Side-chain replacements in a minibinder against a DUF3077 protein

The target was a DUF3077 domain-containing protein: MSKIVPDPPFPIFVAHEDLSFEDAIASISSLLRCAATTATETAEGLKGAQRDMACSTAHLIDMARTLADRALDCLQPNPTNAP

The starting binder was: DEKKEEKLAKKILKKLFEVAEELIEKLEKVGDGPIGKIIDELKEMLHKVPEMSIKEALIKAAIIIVPLTQIISFVLVSSNQ

This is the structural model for those sequences.
């Protein structure tokens, strides 16, 4: 008999000291990407002011994601491994 | 370097808080009634984040943005239909 286990909204089940700063920020980038995608897809079905609000929501989230991604680049020992 | 990590973490956390605050403002414009109660609960959760370790605060702040986004999306779709 399988258990009914509600999934957490995100699989960020983390032991506090096993999660590096880089892994934490990568998780944040992933969460923000999912949120931005939700807002973008919502905007596709809307018009006018409601569409603008959904797009603005996606934009705000993407700004935070960009900052997180830049921080990942800065935290890597060799951040230029992406030619 | 841990001081560099702490600087970056605080910058990201500040940005996450700014985004969360902006999303709350958007939800207040489109939401009403029961949504106001949910907004208050999310604000309470957001205000507790700075009392956590930096790693926990970062993750929790980002996690708060997700349900805010889902609720805004739901409200926008519901009001448009």
């Amino acid at each position: 008999m399988s258990k009914i286990v509600p999934d957490p909204p995100f699989p960020i089940f983390v032991a506090h000291e096993d999660l590096s700063f880089e892994d934490a920020i990568a998780s944040i980038s992933s969460l923000l990407r999912c949120a931005a995608t939700t807002a973008t897809e919502t905007a596709e079905g809307l018009k006018g002011a409601q569409r603008d609000m959904a797009c603005s929501t996606a934009h705000l989230i993407d700004m935070a994601r960009t900052l997180a991604d830049r921080a990942l680049d800065c935290l890597q020992p060799n951040p230029t491994n992406a030619p | 370097d841990e001081k560099k990590e702490e600087k970056l973490a605080k910058k990201i956390l500040k940005k996450l808080f700014e985004v969360a605050e902006e999303l709350i403002e958007k939800l207040e414009k489109v939401g009403d009634g029961p949504i106001g109660k949910i907004i208050d609960e999310l604000k309470e959760m957001l205000h507790k984040v700075p009392e956590m370790s930096i790693k926990e605060a970062l993750i929790k702040a980002a996690i708060i943005i997700v349900p805010l986004t889902q609720i805004i999306s739901f409200v926008l779709v519901s009001s448009n239909q």

All structures and binding outcomes described here were predicted by computation, and none was measured.

The first variant carried I12→P + V19→S + L23→F in the binder's first helix. I12 had rested against target I25, L67, A68 and A71, V19 against target L60 and I61, and L23 against target T57. Predicted binding was greatly reduced, and no reliable complex emerged. Proline probably disturbed the helix and serine gave up nonpolar surface, although the individual effects could not be separated.

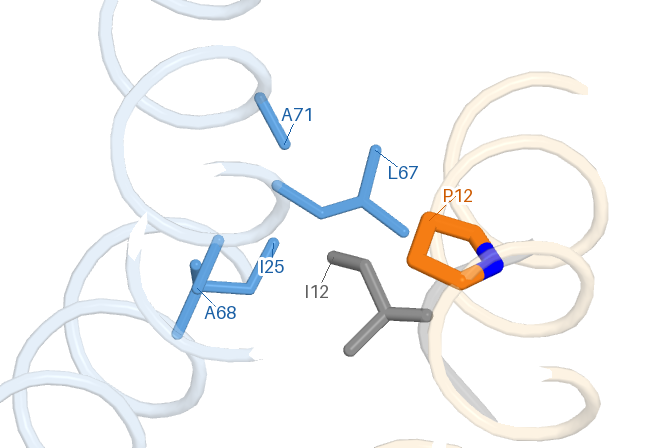
I12→P overlaid on the earlier pose near target I25, L67, A68 and A71, with the old side chain gray, the new one orange and target residues blue. The close-ups each come from a single predicted structure, whose polar contacts are dashed; a bond that most other predictions lack is treated as absent in the text.

S73→L, in the third helix of the starting binder, replaced a serine that touched and hydrogen-bonded to target T42. It was computed to be strongly unfavorable. The binder could not be placed with confidence, so the lost bond and the added bulk were only possible causes.

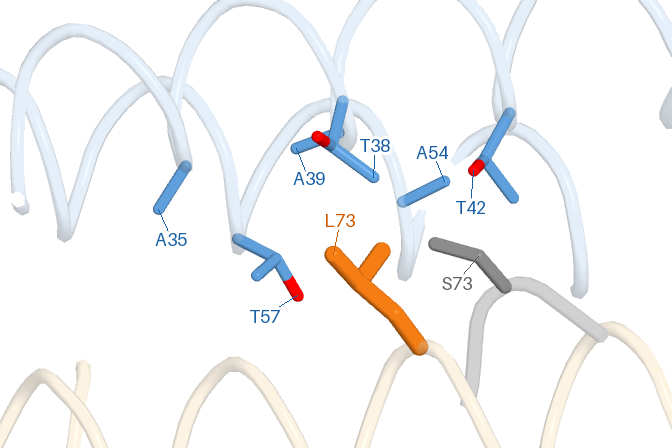
S73→L near target A35, T38, A39, T42, A54 and T57.

Next came I12→V + K26→Q + P67→A. Binder I12 had occupied the nonpolar patch around target L67, K26 had met target M53 and hydrogen-bonded to S56, and P67 had no lasting target contact. The combination was predicted to boost binding and became the current lead. V12 retained target L67 and A68, Q26 hydrogen-bonded to target S56 and T57, and A67 remained without a steady partner. The amide's bonding may have helped, as may removing a proline from the third helix, but neither was tested alone.

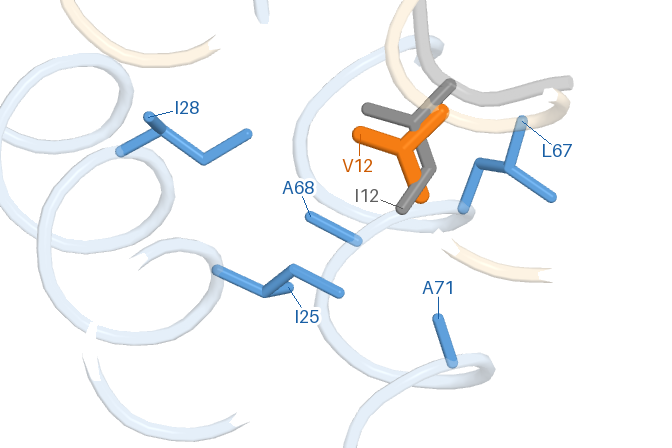
I12→V near target I25, I28, L67, A68 and A71.

In the current lead, E5→Y + I54→Y + L58→F introduced aromatic rings where E5 had touched target F21 and L75, I54 target F21, and L58 target I28. Predicted binding fell sharply. The new residues kept those partners, and F58 also reached target F21 and I25, so the contacts did not explain the loss.

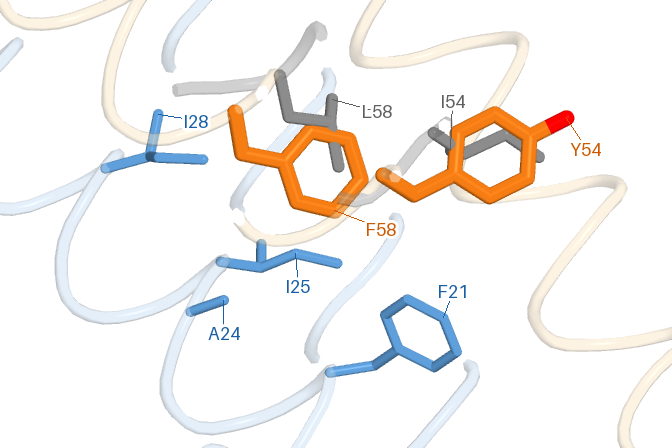
L58→F and I54→Y near target F21, A24, I25 and I28.

L23→N + L58→Y + A62→F altered the binder's L23 beside target T57, L58 beside target I28, and A62 beside target I28 and L31. The variant was predicted to diminish binding severely and gave no dependable structure. A ring in place of the small alanine may have crowded the interface, though either leucine replacement could also have contributed.

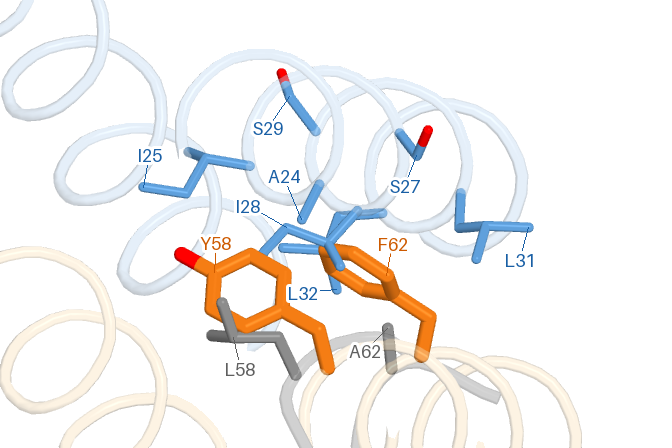
L58→Y and A62→F overlaid on the earlier pose near target I25, I28, L31 and L32.

S73→L was then made in the current lead, where the serine still hydrogen-bonded to target T42. Predicted binding was essentially unchanged, and serine was retained. The leucine lay against target T38, A39, T42 and A54, while binder contacts with target L31 were lost. New nonpolar packing plausibly offset the missing bond. Since the same replacement had been harmful in the starting binder, its effect evidently depended on the rest of the sequence.

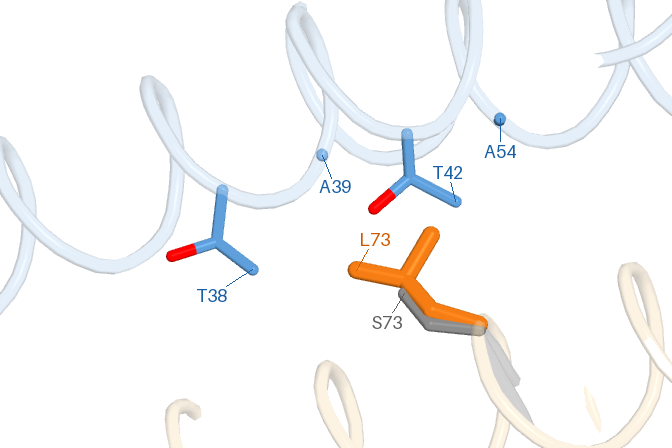
S73→L near target T38, A39, T42 and A54.

Another variant combined E5→W + L16→Y + S79→Q. Binder E5 had contacted target F21 and L75, L16 had met target L32, and S79 had grazed target Q50. The set was computed to be highly unfavorable, with no trustworthy arrangement of the chains. The larger aromatic side chains may have fitted poorly along the first helix.

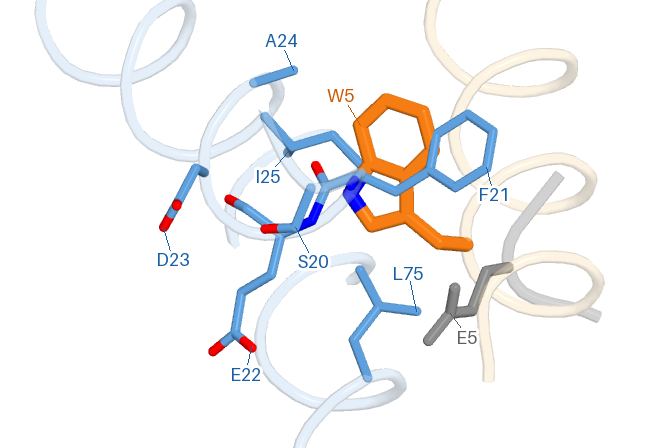
E5→W overlaid on the earlier pose near target F21, I25 and L75.

N80→D placed a negative charge near the binder's C terminus, where asparagine had leaned on target L46. It left predicted binding about the same and was not adopted. Aspartate kept the contact, probably because the two side chains are so similar in shape.

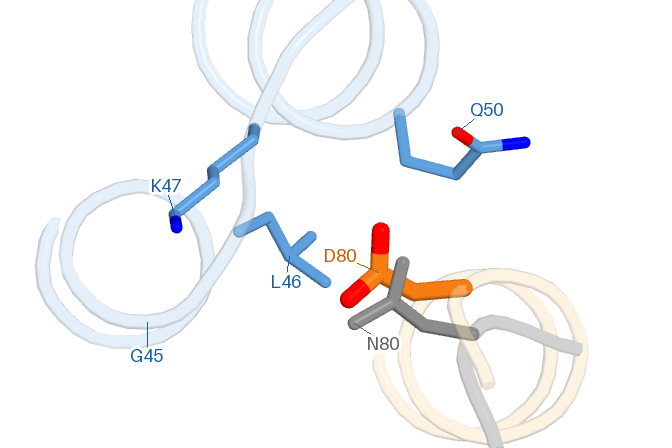
N80→D near target G45, L46, K47 and Q50.

T69→P replaced a third-helix threonine seated against target A35, T38 and I61. A large reduction in predicted binding followed. Proline kept target A35 and I61 and exchanged T38 for T57, while binder V12, A62 and I65 lost target L67, L31 and I61, respectively. Lacking a backbone amide hydrogen, proline may have distorted the helix and shifted the wider interface.

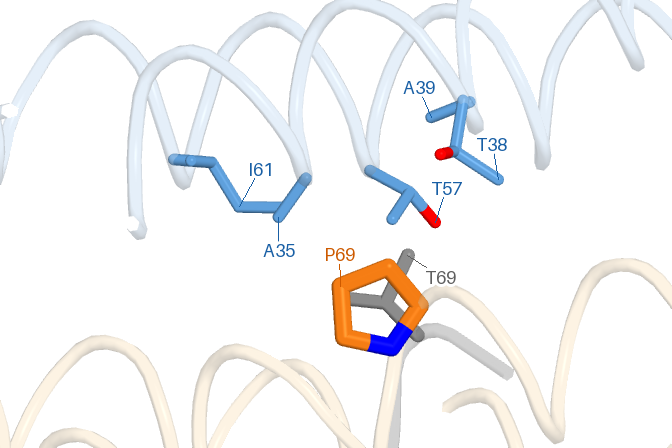
T69→P near target A35, T38, A39, T57 and I61.

L23→R changed the first-helix leucine that rested on target T57. This was predicted to diminish binding greatly, and the complex could not be modelled reliably. A long, charged side chain was probably hard to accommodate so close to target L60 and I61.

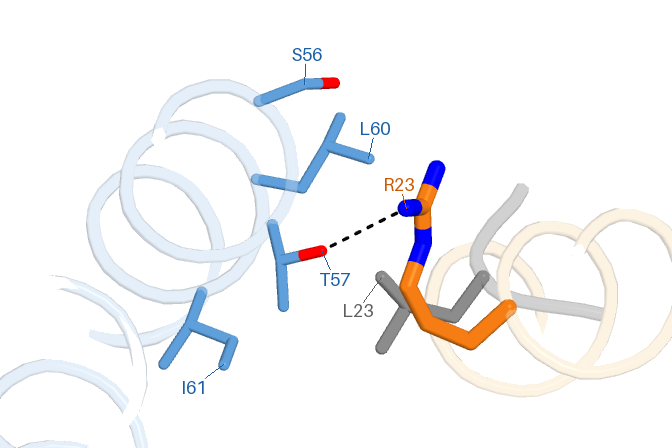
L23→R near target S56, T57, L60 and I61.

In L16→D + L23→T + A62→M, the binder's L16 had touched target L32, L23 target T57, and A62 target I28 and L31. Predicted binding was much reduced, and the binder's placement was uncertain. Burying aspartate against a leucine would be costly, but the accompanying replacements left the cause unresolved.

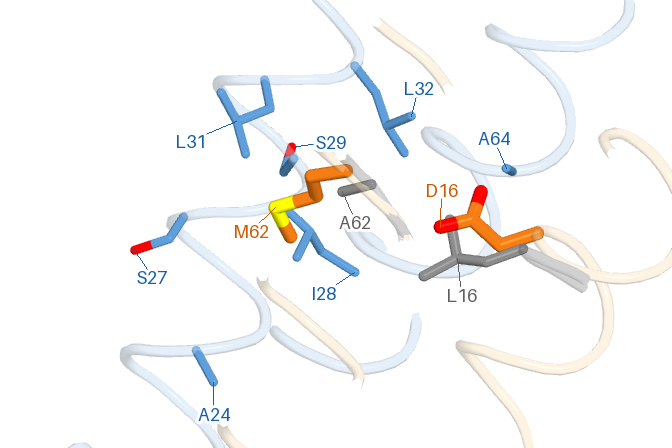
A62→M and L16→D overlaid on the earlier pose near target I28, L31, L32 and A64.

I63→K replaced a third-helix isoleucine that only brushed target L31. It was computed to be favorable, and this variant became the current lead. Lysine made only glancing contact with target F13 and L31, too little to explain the gain. A charged side chain may simply have suited a partly exposed position at the rim.

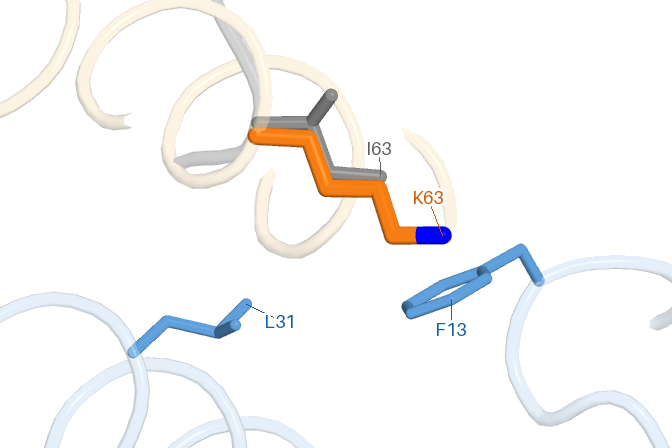
I63→K near target F13 and L31.

N80→D was tried in this new background, with the asparagine still against target L46. The replacement was computed to be neutral and was set aside. The contact again survived, suggesting indifference to amide or carboxylate here.

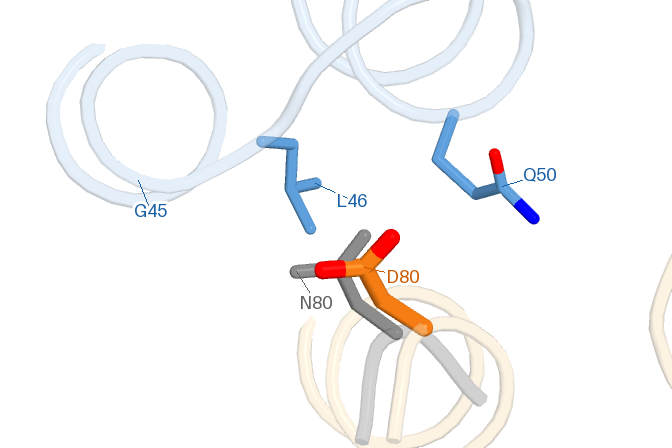
N80→D near target G45, L46 and Q50.

M45→Q + S73→L + N80→D involved the binder's second-helix M45, which had no steady target partner, S73 on target T42, and N80 on target L46. There was no appreciable change in predicted binding, and the current lead stood. Q45 stayed off the interface, D80 kept its contact, and L73 again met target T38, A39, T42 and A54. Binder T69 lost target A35 and T38 but gained T57, so the packing seemed to have been mainly redistributed.

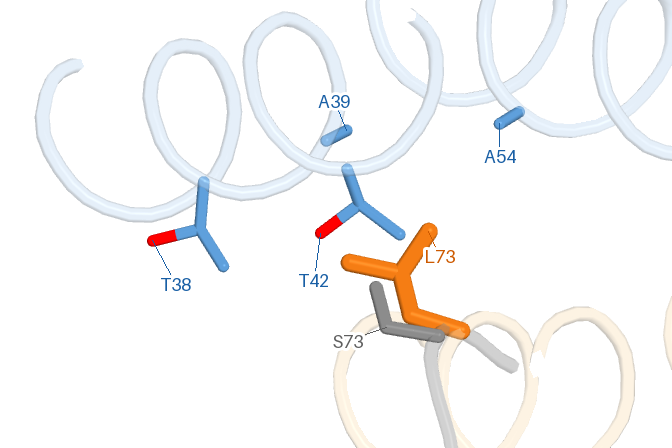
S73→L beside target T38, A39, T42 and A54.

E22→K + S79→Q + N80→D affected binder E22 on target L60, S79, now hydrogen-bonded to target Q50, and N80 on target L46. Predicted binding held steady, and none of these was carried forward. K22 and D80 kept their partners, whereas Q79 merely skimmed target Q50. The contact at binder position 22 probably relied on side-chain methylene groups more than charge, and the serine's bond appeared dispensable in this combination.

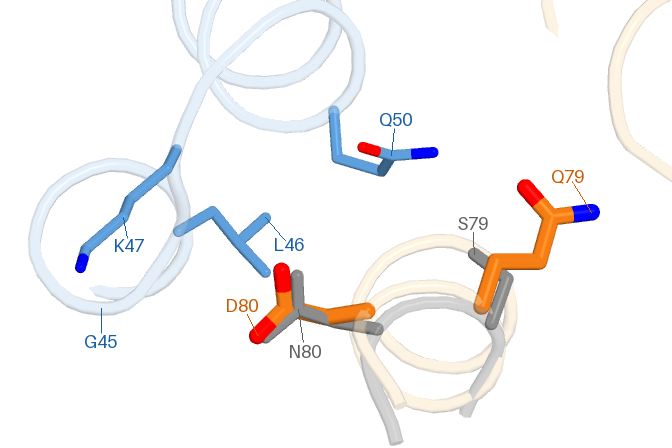
N80→D and S79→Q near target G45, L46, K47 and Q50.

V12→E + E22→N + K55→Q changed binder V12 on target L67 and A68, E22 on target L60, and K55, which lay along target L19, S20 and F21 and hydrogen-bonded to the L19 backbone. The variant was computed to be very unfavorable and yielded no credible complex. A charge in the valine's nonpolar site was a likely cause, though loss of the lysine's contacts may also have mattered.

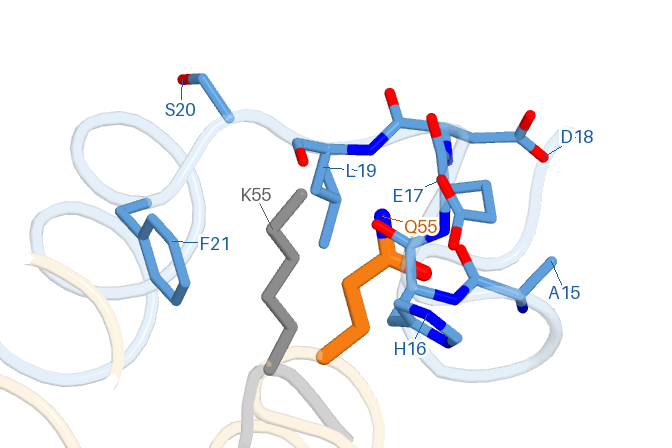
K55→Q overlaid on the earlier pose near target D18, L19, S20 and F21.

The best design overall carried I12→V + K26→Q + I63→K + P67→A, and its predicted binding was greatly improved over the start, with a confidently modelled interface. Its sequence was: DEKKEEKLAKKVLKKLFEVAEELIEQLEKVGDGPIGKIIDELKEMLHKVPEMSIKEALIKAAKIIVALTQIISFVLVSSNQ

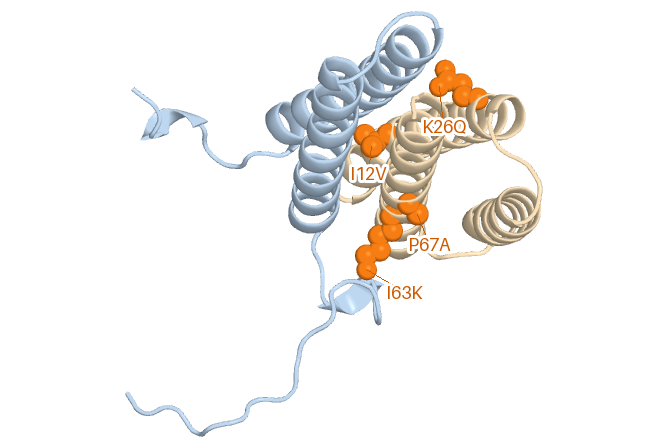
The final complex, with the target pale blue, the binder pale orange and side chains that differ from the start as orange spheres.

The predictions favored a largely nonpolar face formed by the binder's first and third helices. On the first, V12, L16, V19 and L23 supplied aliphatic side chains to target L67, L32, L60 and T57, respectively. On the third, I54, L58, A62, I65 and V66 covered target F21, I28, L31, L32 and I61, while T69 sat by target A35 and L76 by target L46 and M53. Polar binder residues added hydrogen bonds: Q26 to target S56 and T57, K55 to the target L19 backbone, and S73 to target T42. Lysine was preferred to isoleucine at binder position 63, and alanine at 67 belonged to a favorable combination.

Binder positions 22, 45, 79 and 80 tolerated some polar replacements, and 73 accepted leucine only in the later backgrounds. The predictions argued most directly against proline at binder position 69 and arginine at 23. With less certainty, because the evidence came from combined replacements, they also disfavored proline at 12, acidic residues at 12 or 16, and bulkier side chains at 5, 16, 54, 58 and 62.